Mutations in a minibinder against TonB

The target is the energy transducer TonB from Algoriphagus: MKNQSVSKLVFFLLVIFSWMSHPAEVKAQETVQKEVDEMPVPPGGMEGFTKYMIENLNYPTSAKEAKIEGMVMVTFVVKSDGSVDAVEILRGIGGGCDEEAVRVVKNSGKWTPGKKEGKAVAAQMTLPVQFKL

The starting minibinder is: DEYNDDGIDDNASPMAQFQALAEPMVAILDIADELGMEYVEKFFEIMKNFMLDYERLREEGASKEEIRELKREFRRKLRELYRELKRERRRRQ

Folding the sequences together gives this model.
């Protein structure tokens, strides 16, 4: 009787765990395309994006004090509707810079999505964010 | 710590091609950080110029071959920077 109850509980937890291990693809509701004909373009193109970064990137106080400089590499997905998703740090420099790089990418606005065969698709991007004193 | 662009295989899946490109760029930045900010700036300029050139070619209606050539040039510049970084690191040792 006790062993039967434990077996049912363990089975139930394993099913929940298996479902939870797959939710990222379900929540994304889009497959990142293996190939794209055109890369995503930031709002306002490269010129507009450069201006956005100049105006919106905040050098963290702790990084300034520690004289931390360098380049944060951020990876993210531009979805077929142009929204930015799945923002992650490939390579950070610390001092709060990594979090700031994520913030500016998340807040960059609506991108022109990547295209495959004339259709908007989800595509992965890698972007350098420079911190220079 | 050796740059290996043999991992950028045109026959590999797009995800494998993406990962193969991102990994060498991180390796370049790791060595550049070790050597000094001027090398990080060289990497940034290569990335910036690629994106500006890509945008210009797209606006001009460039052919797929022109875009492929731009990508080949970009990869070549990354390989050359990586070799420069390795030479400089050895010189300082």
């Amino acid at each position: 009787m006790k062993n039967q109850s434990v077996s049912k509980l363990v089975f139930f937890l394993l099913v929940i765990f298996s479902w939870m291990s797959h939710p990222a693809e379900v929540k994304a509701q889009e497959t990142v395309q293996k190939e794209v004909d055109e890369m995503p373009v930031p709002p306002g193109g490269m010129e507009g994006f450069t201006k956005y970064m100049i105006e919106n990137l905040n050098y963290p106080t702790s990084a300034k004090e520690a004289k931390i400089e360098g380049m944060v590499m951020v990876t993210f997905v531009v979805k077929s509707d142009g929204s930015v998703d799945a923002v992650e740090i490939l390579r950070g420099i610390g001092g709060g810079c990594d979090e700031e790089a994520v913030r500016v990418v998340k807040n960059s606005g609506k991108w022109t999505p990547g295209k495959k065969e004339g259709k908007a698709v989800a595509a992965q991007m890698t972007l350098p964010v420079q911190f220079k004193l | 710590d050796e740059y290996n662009d043999d991992g950028i295989d045109d026959n590999a899946s797009p995800m494998a091609q993406f990962q193969a490109l991102a990994e060498p760029m991180v390796a370049i930045l790791d060595i550049a950080d070790e050597l000094g900010m001027e090398y990080v700036e060289k990497f940034f300029e290569i990335m910036k110029n690629f994106m500006l050139d890509y945008e210009r070619l797209r606006e001009e209606g460039a052919s797929k071959e022109e875009i492929r050539e731009l990508k080949r040039e970009f990869r070549r510049k990354l390989r050359e920077l990586y070799r420069e970084l390795k030479r400089e690191r050895r010189r300082r040792q």

Every structure and outcome here comes from prediction rather than measurement.

Trial 1 puts phenylalanine in place of Ala22 and arginine in place of Leu29, both in the binder's first helix. Think of the pair as a large downgrade to predicted binding. Ala22 only grazes target Leu90, while Leu29 lies against target Met71, Met73 and Arg91. The variant cannot be placed reliably. A positive charge beside Arg91 is a plausible culprit, but the bulkier ring could also contribute.

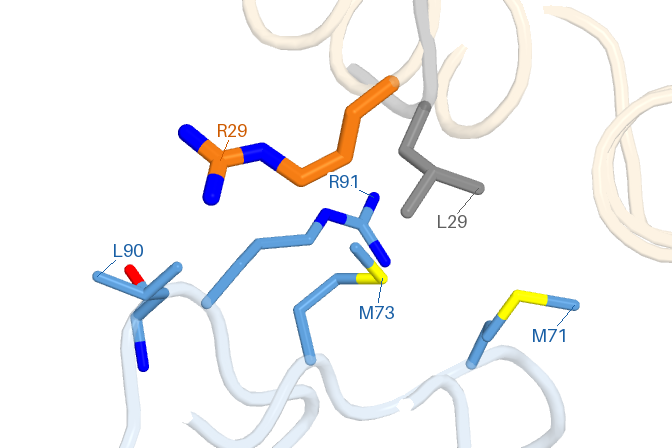
Arginine in place of Leu29, overlaid on the earlier pose, with the old side chain gray, the new one orange, and target Met71, Met73, Leu90 and Arg91 blue. Each close-up shows one of several predicted models, with close polar atoms joined by dashes; the description keeps to bonds found in a majority of the models.

In trial 2, serine in place of Met15 is predicted to preserve affinity relative to the working design, still the starting sequence. This first-helix methionine just brushes target Gln124. Serine makes no lasting contact and the pose shifts, but there is apparently little to lose.

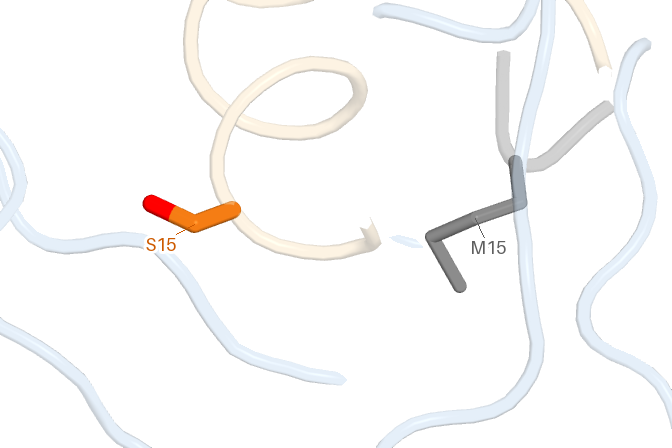
Serine in place of Met15, with the old binder overlaid on the new pose.

Predicted binding after trial 3, glutamine in place of Asp30, is weaker. The first-helix aspartate forms a salt bridge with target Arg91. No dependable pose emerges, but a neutral amide cannot supply that charge pairing, which probably explains the loss.

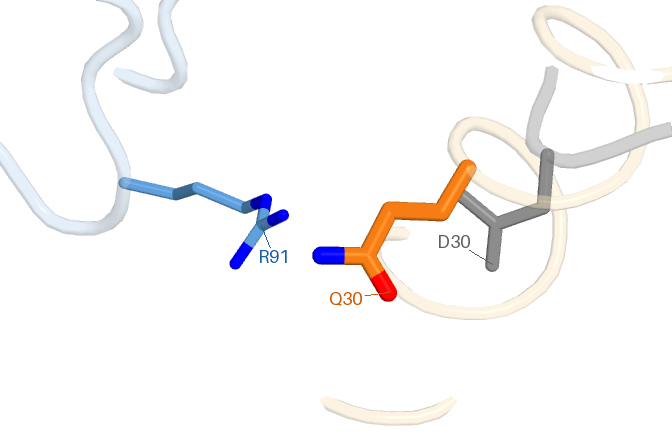
Glutamine in place of Asp30, with target Arg91.

With glutamate in place of Arg58 in trial 4, modelled binding weakens. Arg58, on the second helix, rests against target Glu38 and forms a salt bridge with it. The variant's placement is uncertain, though the mutation would presumably turn attraction into repulsion.

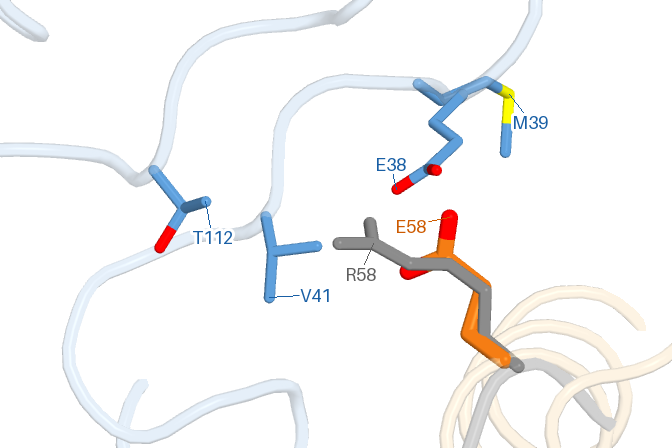
Glutamate in place of Arg58, overlaid on the earlier pose, with target Glu38, Met39 and Val41.

If the binder takes on phenylalanine in place of Tyr54, as in trial 5, its engagement with the target is expected to be severely impaired. This second-helix tyrosine leans on target Met39 and hydrogen bonds to its backbone. Phenylalanine lacks only the hydroxyl, so that bond looks important, although there is no trustworthy pose to inspect.

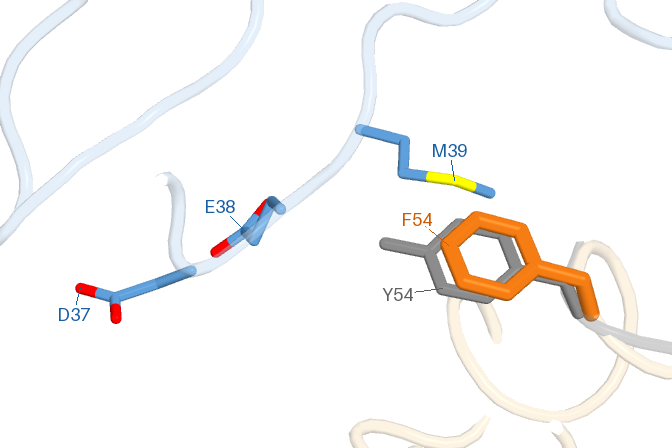
Phenylalanine in place of Tyr54, overlaid on the earlier pose, with target Asp37, Glu38 and Met39.

Trial 6 puts arginine in place of Asp33. Think of it as a major downgrade to computed binding. One turn along from Asp30, binder Asp33 also pairs with target Arg91. The variant has no reliable pose, but reversing the charge likely costs a salt bridge and sets two arginines against each other.

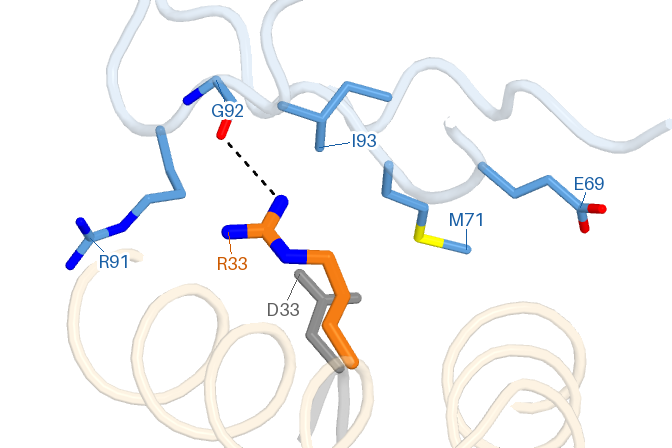
Arginine in place of Asp33, with target Glu69, Met71 and Arg91.

In trial 7, leucine in place of Phe44 is predicted to reduce affinity compared with the working design. The ring reaches from the second helix to target Met71 and Gln130. Leucine is hydrophobic too, but may cover that surface less well; its own contacts remain uncertain.

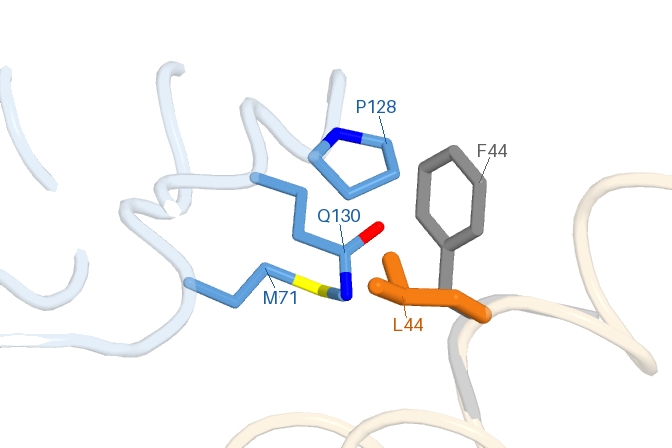
Leucine in place of Phe44, overlaid on the earlier pose, with target Met71, Pro128 and Gln130.

Trial 8 combines leucine in place of Glu41 with glutamine in place of Glu55, both on the second helix. Predicted binding after these mutations is much weaker. Glu41 forms a salt bridge with target Lys132, while Glu55 sits against target Gly45 and Met46, accepting a hydrogen bond from the latter's backbone. Losing either carboxylate could matter, and the variant gives no convincing pose to help divide the blame.

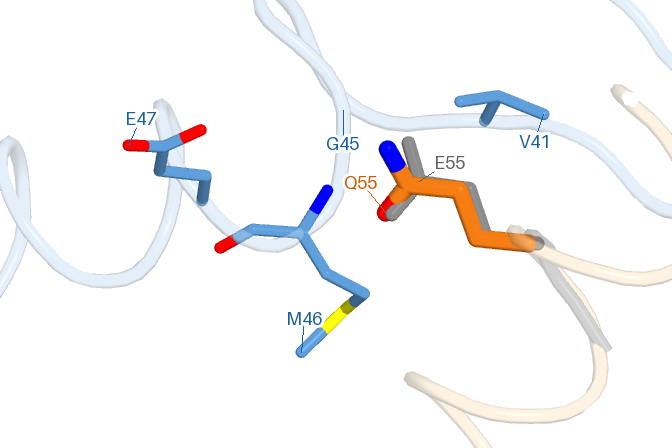
Glutamine in place of Glu55, overlaid on the earlier pose, with target Val41, Gly45, Met46 and Glu47.

With phenylalanine in place of Met47 in trial 9, predicted binding improves greatly. The methionine, midway along the second helix, touches target Pro128, whereas the ring reaches both Leu127 and Pro128. A broad, rigid side chain seems to suit this hydrophobic stretch of strand. The pose shifts, parting binder Phe43 from target Met71 and binder Phe44 from target Gln130. This variant becomes the working design.

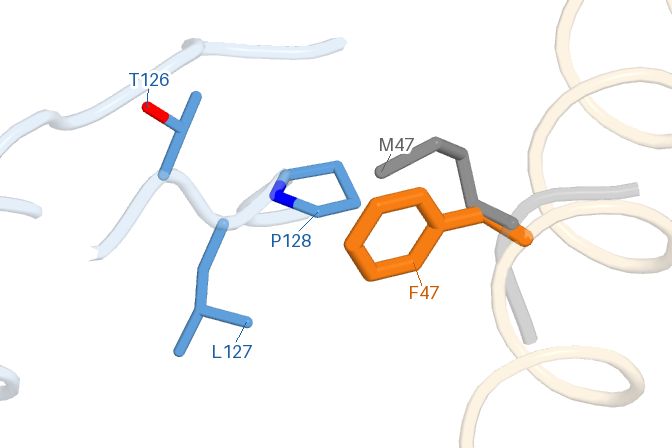
Phenylalanine in place of Met47, with target Thr126, Leu127 and Pro128.

If the binder takes on valine in place of Leu29, as in trial 10, its engagement is expected to be greatly enhanced. Valine stays against target Met71 and Arg91, giving up the Met73 contact and a backbone hydrogen bond to Arg91. Elsewhere, binder Ser13 gains a hydrogen bond to target Glu35, and binder Asp33 and Met37 settle against target Arg91 and Gln130, respectively. Perhaps the shorter side chain lets the binder seat better. Val29 joins Phe47 in the working design.

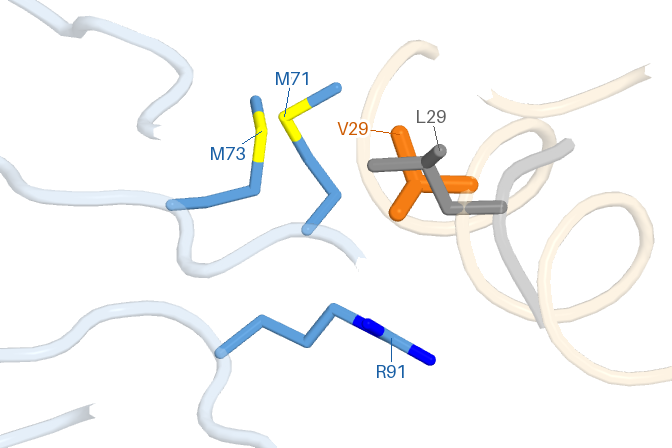
Valine in place of Leu29, with target Met71, Met73 and Arg91.

Trial 11 puts aspartate in place of Met37 and valine in place of Arg58, toward opposite ends of the second helix. Think of them as a downgrade to predicted binding. Met37 lies against target Glu69, Gln130 and Lys132, whereas aspartate brings a like charge close to Glu69. Val58 hardly reaches target Glu38, and the salt bridge is gone. Either change could be responsible.

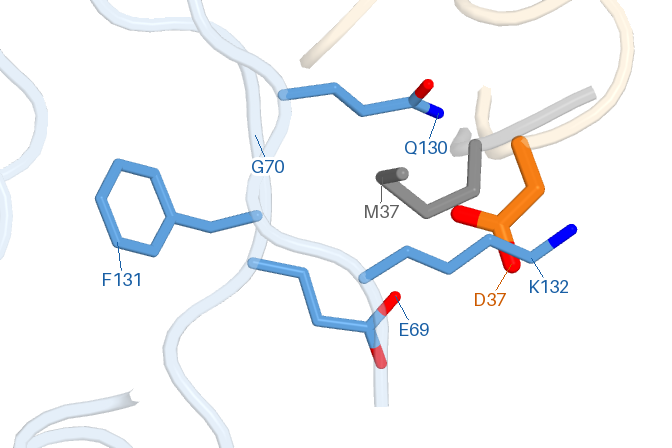
Aspartate in place of Met37, with target Glu69, Gln130 and Lys132.

In trial 12, phenylalanine in place of Pro14 and tyrosine in place of Phe47 are together predicted to preserve the working design's affinity. Pro14, early in the first helix, skims target Val36 and Asp37, while its replacement rests on target Met39. Tyr47 keeps the contacts with target Leu127 and Pro128 and adds a hydrogen bond to the backbone of Thr126. The added contacts bring no clear net gain, for reasons they do not reveal, and neither mutation is kept.

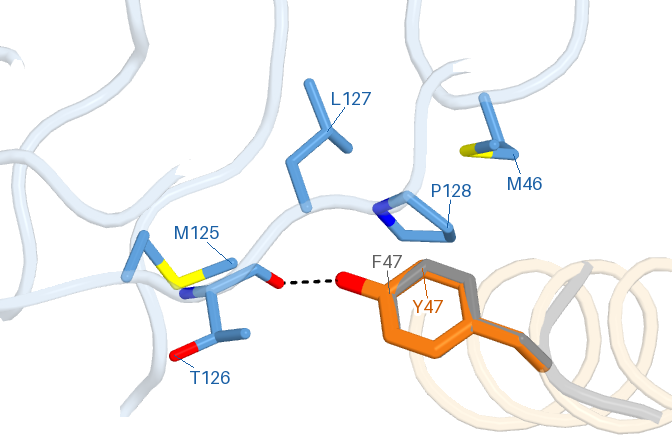
Tyrosine in place of Phe47, with target Thr126, Leu127 and Pro128.

Trial 13 pairs asparagine in place of Ser13 with lysine in place of Met37. Computed binding afterward is about the same. Ser13, in the loop before the first helix, hydrogen bonds to target Glu35 and the backbone of Val36; asparagine holds no steady contact. Lys37 trades methionine's packing for a salt bridge with target Glu69, and binder Gln19 gains a hydrogen bond to target Thr126. Gains and losses may cancel, and the working design stays unchanged.

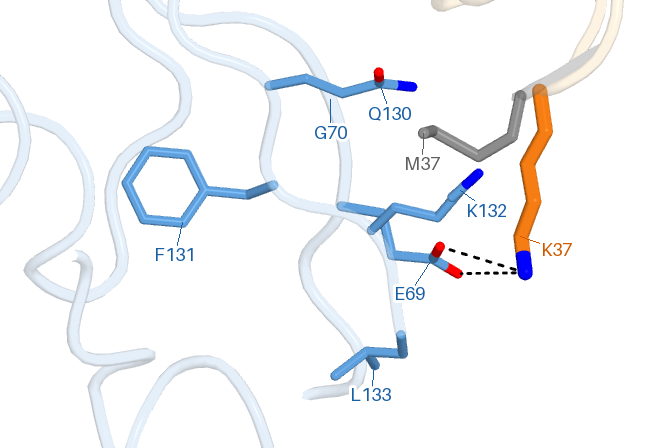
Lysine in place of Met37, with target Glu69, Gln130 and Lys132.

With lysine in place of Phe47 in trial 14, modelled binding weakens sharply. Like tyrosine, lysine hydrogen bonds to the backbone of target Thr126 and touches Pro128, but it loses Leu127. The bond from binder Ser13 to target Glu35 also disappears. A flexible, charged chain is probably a poor substitute for a ring on this nonpolar patch.

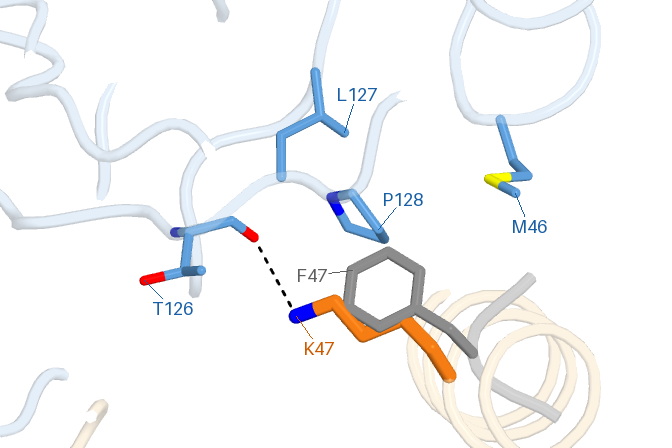
Lysine in place of Phe47, with target Met46, Thr126, Leu127 and Pro128.

If the binder takes on isoleucine in place of Glu55, as in trial 15, its engagement is predicted to be badly impaired. Glutamate contacts target Val41, Gly45 and Met46 and hydrogen bonds to the Met46 backbone. Isoleucine keeps only the packing against Met46. The pose shifts and binder Phe47 loses target Leu127, suggesting that the glutamate helps hold the helix in register.

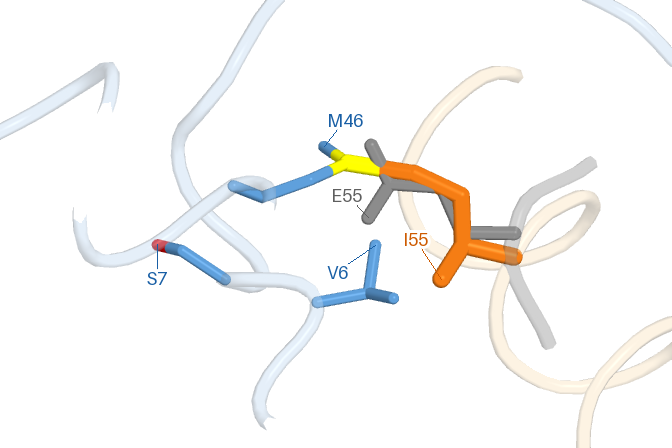
Isoleucine in place of Glu55, with the old binder overlaid on the new pose, beside target Val6, Ser7 and Met46.

Trial 16 puts glycine in place of Met15 and phenylalanine in place of Lys71. Think of the pair as an upgrade to predicted binding. In the working design, Met15 lies against target Val36, Met39, Pro40 and Met125. Glycine instead makes a backbone-to-backbone hydrogen bond with Val36, and binder Ala16 gains another with target Lys34, perhaps because the chains can approach more closely. On the third helix, Lys71 has no steady target contact, and Phe71 only grazes target Met39. Binder Arg58 loses its salt bridge with target Glu38. The contacts change most around the glycine, but neither mutation is tested alone, and both are kept.

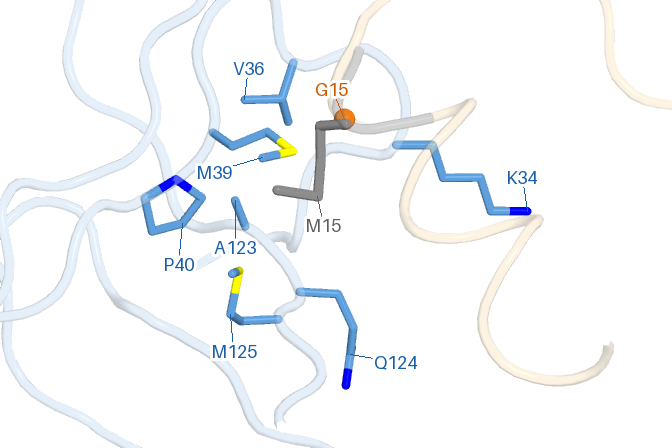
Glycine in place of Met15, with target Lys34, Val36, Met39, Pro40 and Met125.

The best design overall carries Gly15, Val29, Phe47 and Phe71. Its interface is confidently modelled, and it is predicted to bind far better than the start: DEYNDDGIDDNASPGAQFQALAEPMVAIVDIADELGMEYVEKFFEIFKNFMLDYERLREEGASKEEIRELFREFRRKLRELYRELKRERRRRQ

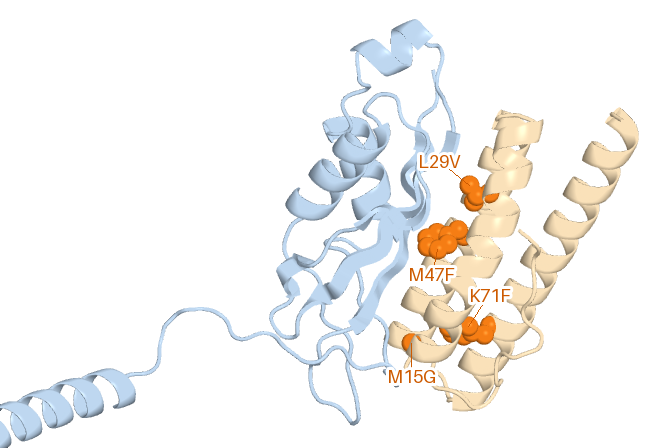
The whole final complex, with the target pale blue, the binder pale orange and the side chains that differ from the start as orange spheres.

Against this target, the predictions favor a hydrophobic center with polar anchors around it. In the center, they prefer an aromatic ring at binder position 47 over target Leu127 and Pro128, phenylalanine rather than leucine at 44, and a compact valine at 29 beside target Met71. Around it, they favor acids at binder positions 30 and 33 facing target Arg91, with Tyr54 and Glu55 hydrogen bonding to the target backbone at Met39 and Met46. Arginine remains the preferred residue at 58, near target Glu38, even though its salt bridge does not persist. Glycine at 15, tested alongside Phe71, accompanies backbone pairing with the target loop at Lys34 and Val36.

The predictions argue against a positive charge at binder positions 33 or 47, an acid at 58, and removing the hydrogen-bonding groups at 54 or 55. Arginine at 29 and aspartate at 37 also look unfavorable, though each is seen only together with another mutation.